User: The target is Toxin, from Gammaproteobacteria.
Target sequence: MNDKSVRKHIKVTAKARNDLLEIGNFTESKWGRSQRNHYLKQMDEAFNLIGDSPKIGKDRSHVLAGYRSFQQGSHVIYYRESETIEIIRVLHERMDVERHIQKA
Starting nanobody, the first parent sequence: QVQLVESGGGLVQAGGSLRLSCAASGATDGLLSMTWFRQAPGKEREFVAAVSLLSGSATYLPSVKGRFTISRDNAKNTVYLQMSSLKPEDTAVYYCGGSTGWGTVRPEYVDYWGQGTQVTVSS
Residues are numbered sequentially along each chain. The effects discussed here, like the structures, are computed by a model and plausible, but no experiment has checked them. What happens with threonine in place of Gly30 and glutamine in place of Ser55?

Model: Gly30, in CDR1, only grazes the target's Arg17. Ser55, in CDR2, sits against the target's Leu40 and Lys41 and hydrogen-bonds to its Asp44. The double variant is expected to reduce affinity greatly. The model can't settle on a binding pose, so there are no new contacts to read. Glutamine's extra length may not fit where the small serine sat, but the two edits aren't separated. Only an edit that improves the prediction is carried forward, so the parent sequence stays.

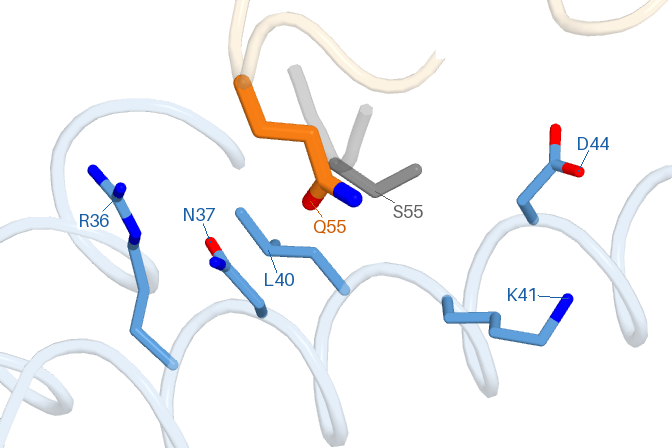
Glutamine in place of Ser55, with the old side chain gray, the new one orange and the target's Arg36, Asn37, Leu40, Lys41 and Asp44 blue. Dashes in these pictures mark polar contacts in a single prediction; the discussion ignores those that don't recur across predictions.

User: And lysine in place of Ser55, alone?

Model: The serine being replaced has the same contacts: Leu40, Lys41 and the hydrogen bond to Asp44. Computed binding goes down sharply, and again no reliable pose emerges. Lysine could in principle pair with Asp44, but it is long, and the target's own Lys41 carries the same charge. Size and repulsion together are a likely reason. The edit is dropped.

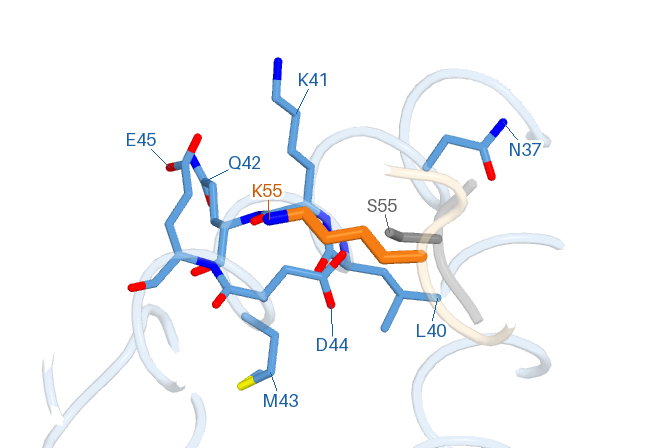
Lysine in place of Ser55, laid onto the earlier pose, near the target's Asn37, Leu40, Lys41, Gln42, Met43, Asp44 and Glu45.

User: Next, aspartate in place of Leu54.

Model: Leu54, in CDR2, rests its side chain on the target's Leu20, while its backbone hydrogen-bonds to Arg36. Predicted binding is greatly reduced, with no trustworthy pose for the variant. Aspartate probably suits this spot badly because it puts a charge where a greasy side chain met a leucine. The parent sequence is unchanged.

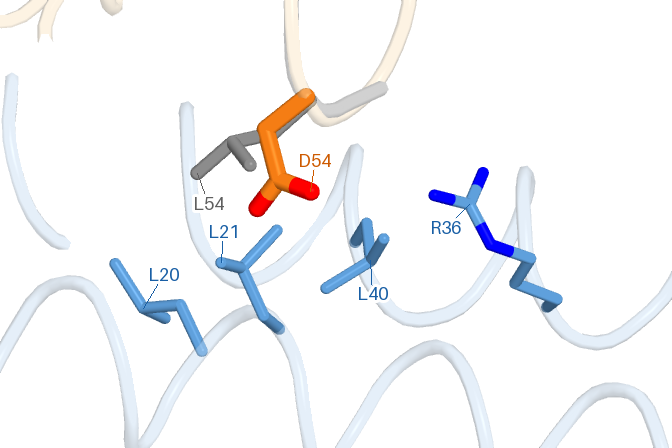
Aspartate in place of Leu54, laid onto the earlier pose, near the target's Leu20, Leu21, Arg36 and Leu40.

User: What about arginine in place of Leu54 together with phenylalanine in place of Ser57?

Model: Leu54 has the contacts just described, and Ser57, also in CDR2, hydrogen-bonds to the target's Asp44. This variant is expected to reduce affinity clearly, and its pose is too uncertain to show replacement contacts. A charged residue at 54 and the loss of a polar one at 57 could each contribute; the pair can't be untangled. Neither edit is kept.

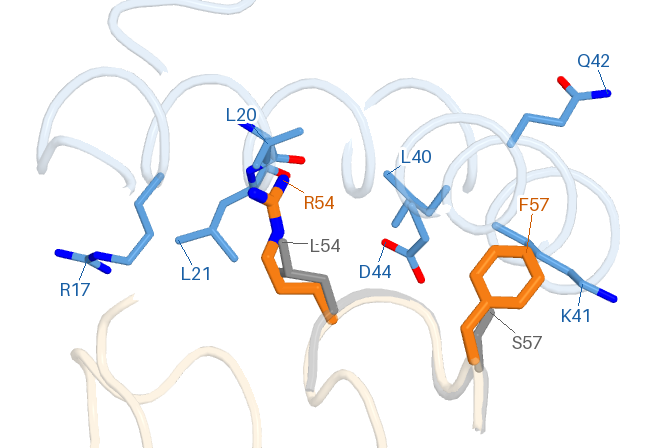
Arginine in place of Leu54 and phenylalanine in place of Ser57, laid onto the earlier pose, near the target's Arg17, Leu20, Leu21, Leu40, Lys41, Gln42 and Asp44.

User: Moving to CDR3: threonine in place of Gly101 and histidine in place of Tyr109?

Model: Gly101 lightly touches the target's His9 and Ile10, and Tyr109 stacks against His9. Computed binding goes down plainly. Yet Thr101 gains a hydrogen bond to His9 and contact with Lys11, and His109 also hydrogen-bonds to His9. The added contacts don't explain the drop. The parent sequence remains as it was.

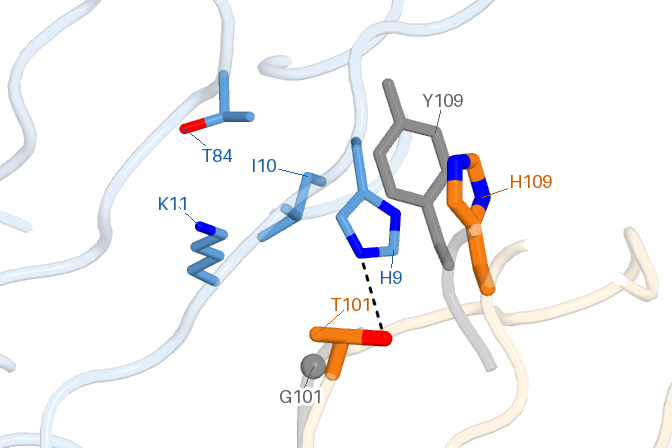
Threonine in place of Gly101 and histidine in place of Tyr109, near the target's His9, Ile10, Lys11 and Thr84.

User: And tryptophan in place of Tyr109?

Model: The tyrosine lies against the target's His9. Predicted binding is essentially unchanged. Trp109 still covers His9 and reaches Lys8 as well; keeping a large aromatic ring there may be why little shifts. With no gain, the edit isn't adopted.

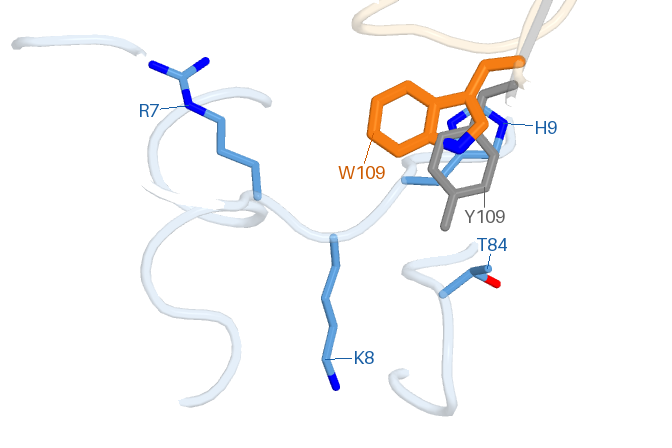
Tryptophan in place of Tyr109, near the target's Arg7, Lys8, His9 and Thr84.

User: Try tyrosine in place of Leu32 with asparagine in place of Ser52.

Model: Leu32, in CDR1, covers the target's Val12 and Arg17; Ser52, in CDR2, hydrogen-bonds to Asp44. Predicted binding is improved, and both edits enter the parent sequence. Tyr32 now lies on Val12 and Leu20, and Asn52 keeps the bond to Asp44. Elsewhere, Thr100 forms a backbone pairing with Val12, while the binder's Trp102 loses its packing on Ile10 and Phe47. Tyrosine's broad ring may suit the greasy surface, but the edits came together, so neither earns sole credit.

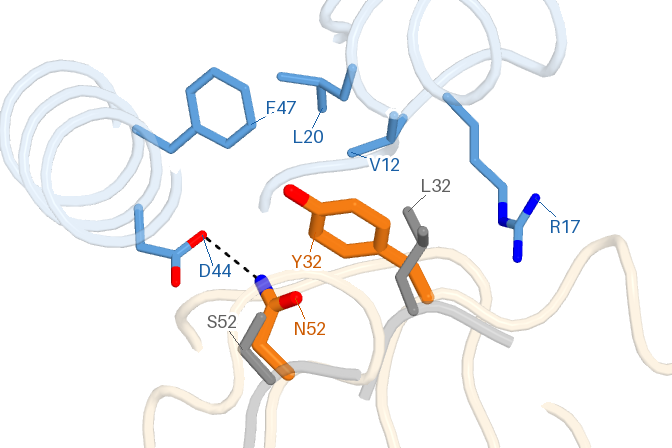
Tyrosine in place of Leu32 and asparagine in place of Ser52, near the target's Val12, Arg17, Leu20, Asp44 and Phe47.

User: From that parent, phenylalanine in place of Leu54?

Model: Leu54 now covers the target's Arg17, Leu20 and Leu21, with its backbone bonded to Arg36. The edit is expected to enhance affinity, and it is carried forward. Phe54 covers the same three residues, though the backbone bond to Arg36 is no longer seen. Tyr32 adds contact with Arg17 and Phe47. A larger nonpolar side chain plausibly fills this greasy site better.

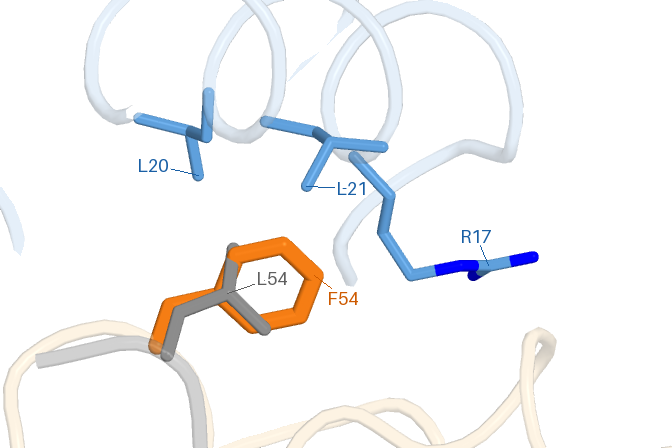
Phenylalanine in place of Leu54, near the target's Arg17, Leu20 and Leu21.

User: Now phenylalanine in place of Tyr32, with leucine in place of Phe54.

Model: Tyr32 touches the target's Val12, Arg17, Leu20 and Phe47; Phe54 covers Arg17, Leu20 and Leu21. Predicted binding is greatly reduced. Phe32 keeps only Val12 and Arg17, Leu54 only Leu20, and Asn52 loses its hydrogen bond to Asp44, although Trp102 picks up packing. Leucine at 54 reverses the previous gain, and less coverage fits the drop, but the share due to Phe32 isn't isolated. The parent sequence keeps Tyr32 and Phe54.

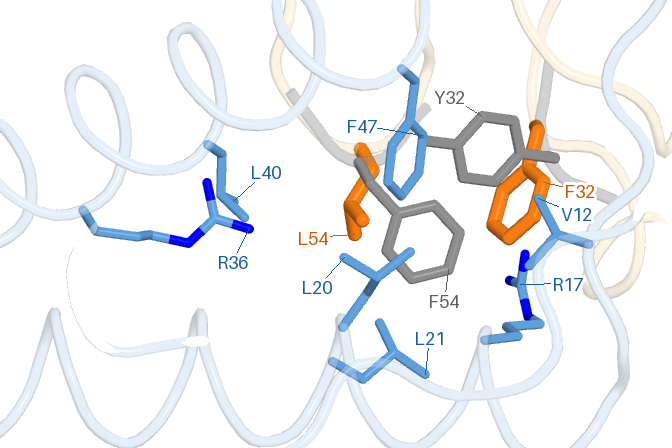
Phenylalanine in place of Tyr32 and leucine in place of Phe54, near the target's Val12, Arg17, Leu20, Leu21, Arg36, Leu40 and Phe47.

User: And phenylalanine in place of Tyr32 with tyrosine in place of Ser99?

Model: Tyr32 has the contacts just listed, and Ser99, in CDR3, only brushes the target's His9. Computed binding goes down sharply, with no dependable pose. Losing tyrosine's hydroxyl and adding bulk at 99 are both possible causes, and nothing here separates them. Both edits are dropped.

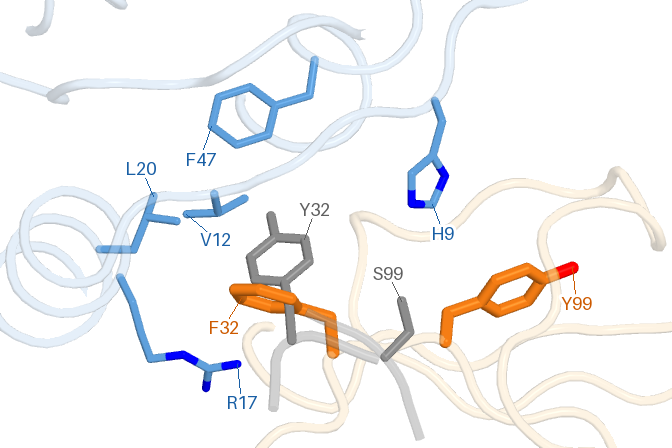
Phenylalanine in place of Tyr32 and tyrosine in place of Ser99, near the target's His9, Val12, Arg17, Leu20 and Phe47.

User: What of alanine in place of Gly56 and aspartate in place of Gly103?

Model: Both glycines are peripheral: Gly56 grazes the target's Lys41, and Gly103 its Arg7. Still, this variant is expected to reduce affinity greatly. Ala56 has no lasting contact and Asp103 only skims His9. The binder's Arg106 gains a hydrogen bond to the backbone of Arg7, but Trp102 loses its bond to Asp44. That loss may matter, though it hardly accounts for so large a drop. The parent sequence stands.

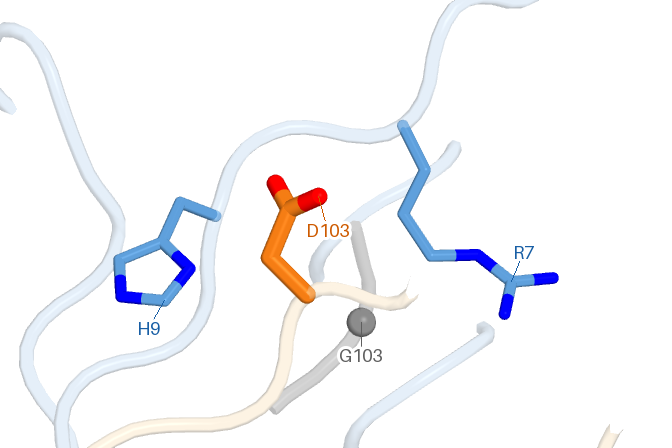
Aspartate in place of Gly103, near the target's Arg7 and His9.

User: Serine in place of Gly30?

Model: Gly30's backbone now hydrogen-bonds to the target's Arg17. Predicted binding is about the same. Ser30 keeps that backbone bond, which doesn't depend on the side chain, a likely reason the small change is tolerated. The binder's Thr104 gains a bond to the backbone of His9, and Trp102 loses packing on Asp44. The edit isn't carried forward.

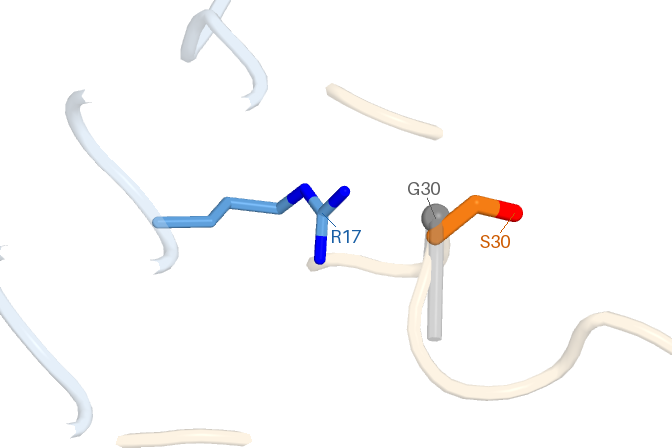
Serine in place of Gly30, near the target's Arg17.

User: Tyrosine in place of Gly101, alone?

Model: Gly101 lightly touches the target's His9, Ile10 and Lys11. Computed binding goes down plainly, even though Tyr101 packs against His9, Lys11 and Thr84. The backbone bond from Trp102 to His9 disappears, so the bulky side chain may disturb its neighbor. Gly101 stays.

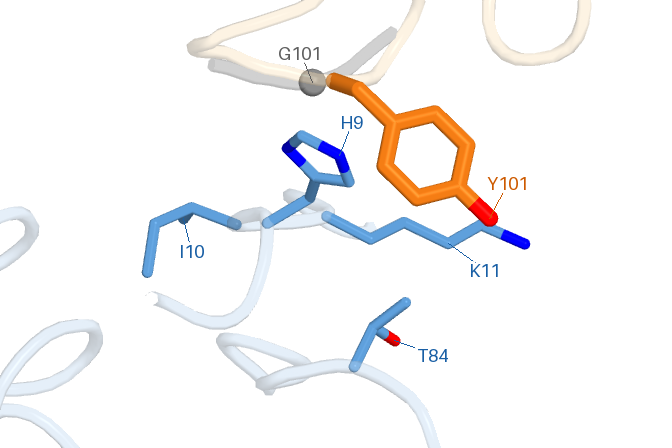
Tyrosine in place of Gly101, near the target's His9, Ile10, Lys11 and Thr84.

User: Glutamate in place of Asp29?

Model: Asp29, in CDR1, hydrogen-bonds to the target's Arg17 through its backbone. Predicted binding is unchanged to any meaningful degree. Glu29 makes the same backbone bond and has the same charge, which fits the flat result. Asp29 is retained.

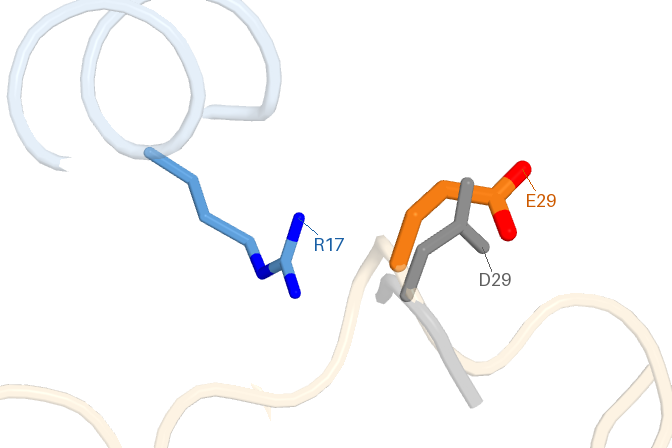
Glutamate in place of Asp29, near the target's Arg17.

User: Alanine in place of Leu31, plus serine in place of Trp102?

Model: Leu31 just grazes the target's Arg17. Trp102, in CDR3, is busier: backbone bonds to His9 and Ile10, hydrogen bonds to Asp44 and Asn48, and packing on Asp44. Predicted binding is improved, and both edits join the parent sequence. Ser102 keeps the bonds to Asp44 and Asn48 and packs on Ile10, while Tyr32 gains a hydrogen bond to Asp44. Perhaps the small polar serine keeps the useful polar links and leaves Tyr32 more room, but Ala31's share is unknown.

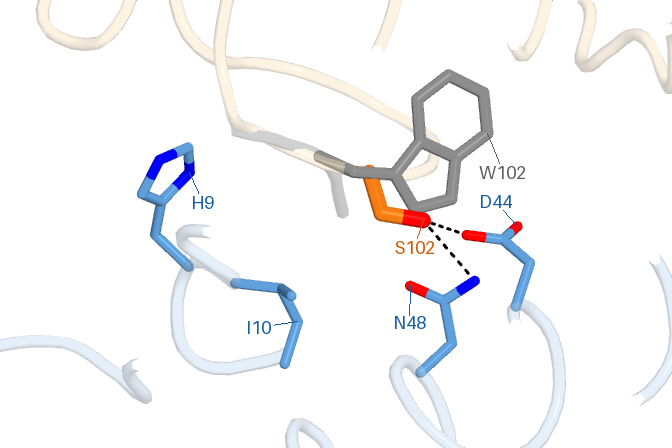
Serine in place of Trp102, near the target's His9, Ile10, Asp44 and Asn48.

User: Arginine in place of Tyr32 and phenylalanine in place of Tyr109?

Model: Tyr32 now packs on the target's Val12, Leu20, Asp44 and Phe47 and hydrogen-bonds to Asp44. Tyr109 lies on His9 and Thr84. This variant is expected to reduce affinity greatly, and the model finds no firm pose. Arginine's charge probably sits poorly among those nonpolar residues, despite Asp44 nearby; the effect of Phe109 can't be told apart. Neither edit is kept.

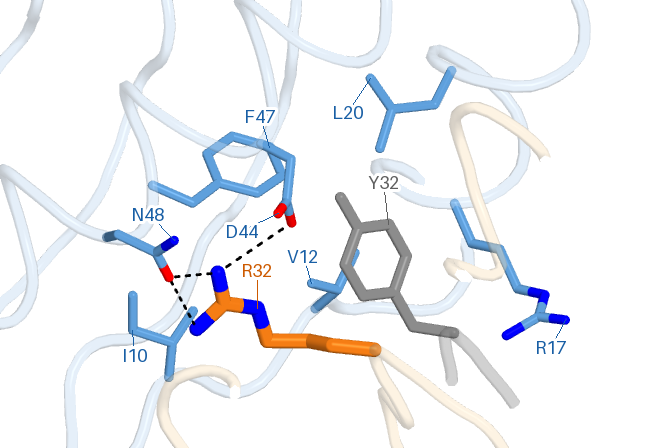
Arginine in place of Tyr32, near the target's Ile10, Val12, Arg17, Leu20, Asp44, Phe47 and Asn48.

User: Threonine in place of Val105?

Model: Val105, in CDR3, merely skims the target's His9. Computed binding stays level. Thr105 has no steady contact, Ser102 gains a backbone pairing with Ile10, and Tyr109 loses Thr84. A side chain that contributes little contact is plausibly easy to swap. The parent sequence keeps Val105.

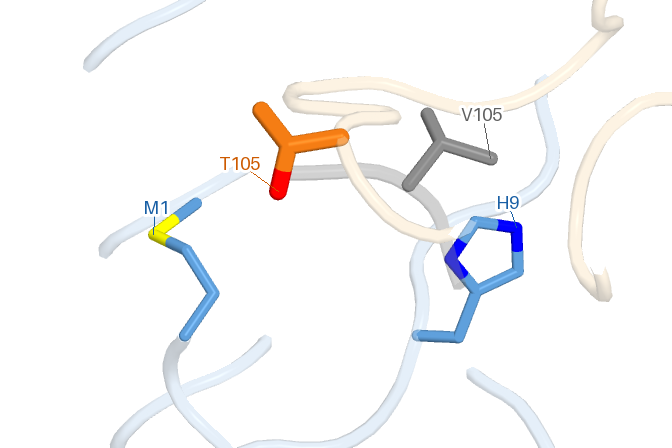
Threonine in place of Val105, near the target's Met1 and His9.

User: Arginine in place of Gly30?

Model: Gly30 now only grazes the target's Arg17. Predicted binding is again about the same. Arg30 touches Arg17 just as lightly, and such slight contact may explain why even a long, like-charged side chain costs little. The edit isn't adopted.

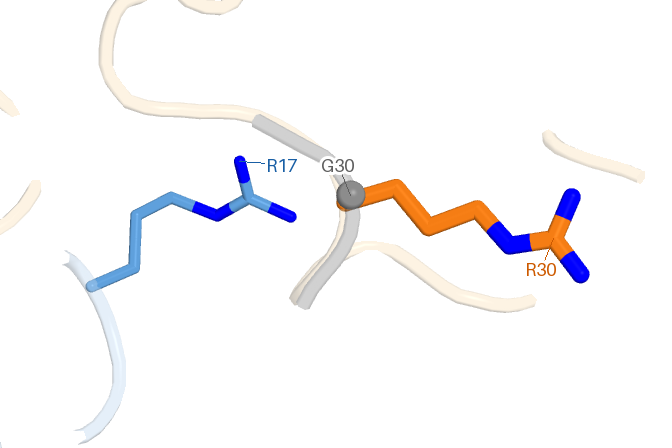
Arginine in place of Gly30, near the target's Arg17.

User: Glutamine in place of Gly30 with leucine in place of Ser55?

Model: Gly30 has that same light touch, and Ser55 packs on the target's Leu40 and Lys41. Computed binding goes down sharply. Leu55 covers Leu40, Lys41 and Asp44, and the binder's Asp111 even gains a salt bridge with Lys11, but Tyr32 loses packing on Asp44 and Ser57 on Lys41. Since position 30 accepts serine and arginine, the bulkier, nonpolar Leu55 is the likelier culprit, though this isn't proven. The parent sequence stays.

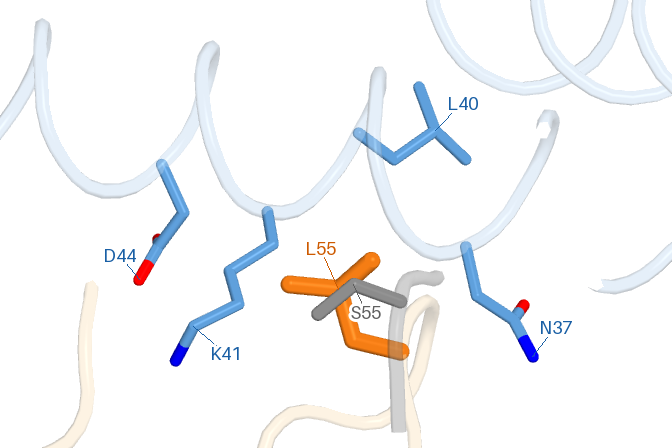
Leucine in place of Ser55, near the target's Asn37, Leu40, Lys41 and Asp44.

User: Which sequence is best overall?

Model: The one carrying Ala31, Tyr32, Asn52, Phe54 and Ser102. Its predicted binding is far better than the starting sequence's.
Best sequence: QVQLVESGGGLVQAGGSLRLSCAASGATDGAYSMTWFRQAPGKEREFVAAVNLFSGSATYLPSVKGRFTISRDNAKNTVYLQMSSLKPEDTAVYYCGGSTGSGTVRPEYVDYWGQGTQVTVSS

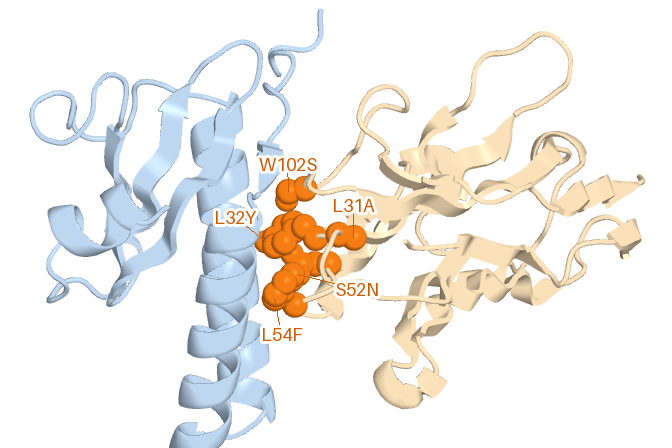
The whole final complex, with the target pale blue, the binder pale orange and the side chains that differ from the start shown as orange spheres.

User: So what does this target want from a binder?

Model: The predictions favor a large nonpolar side chain at 54, over the target's Arg17, Leu20 and Leu21: phenylalanine over leucine, and no charge. At 32 they favor tyrosine, which covers Val12, Leu20 and Phe47 and can bond to Asp44. Phenylalanine and arginine fare badly there, though only ever alongside other edits.

Around Asp44, small polar residues do well: Asn52 and Ser102 both hydrogen-bond to it, though each arrived with a partner edit. Ser55 should stay small, as lysine alone, and glutamine or leucine in pairs, all cost a lot. Ser57 is best left alone, since its only replacement was tested with another edit.

Along the target's strand, Thr100 pairs with Val12 through its backbone. Position 109 favors a large aromatic, with tyrosine and tryptophan about equal. Gly101 is best kept, because added contacts there don't pay off. Avoid changing Gly56 and Gly103 together. Positions 29, 30 and 105 tolerate the single changes tried, so they offer freedom but little predicted gain.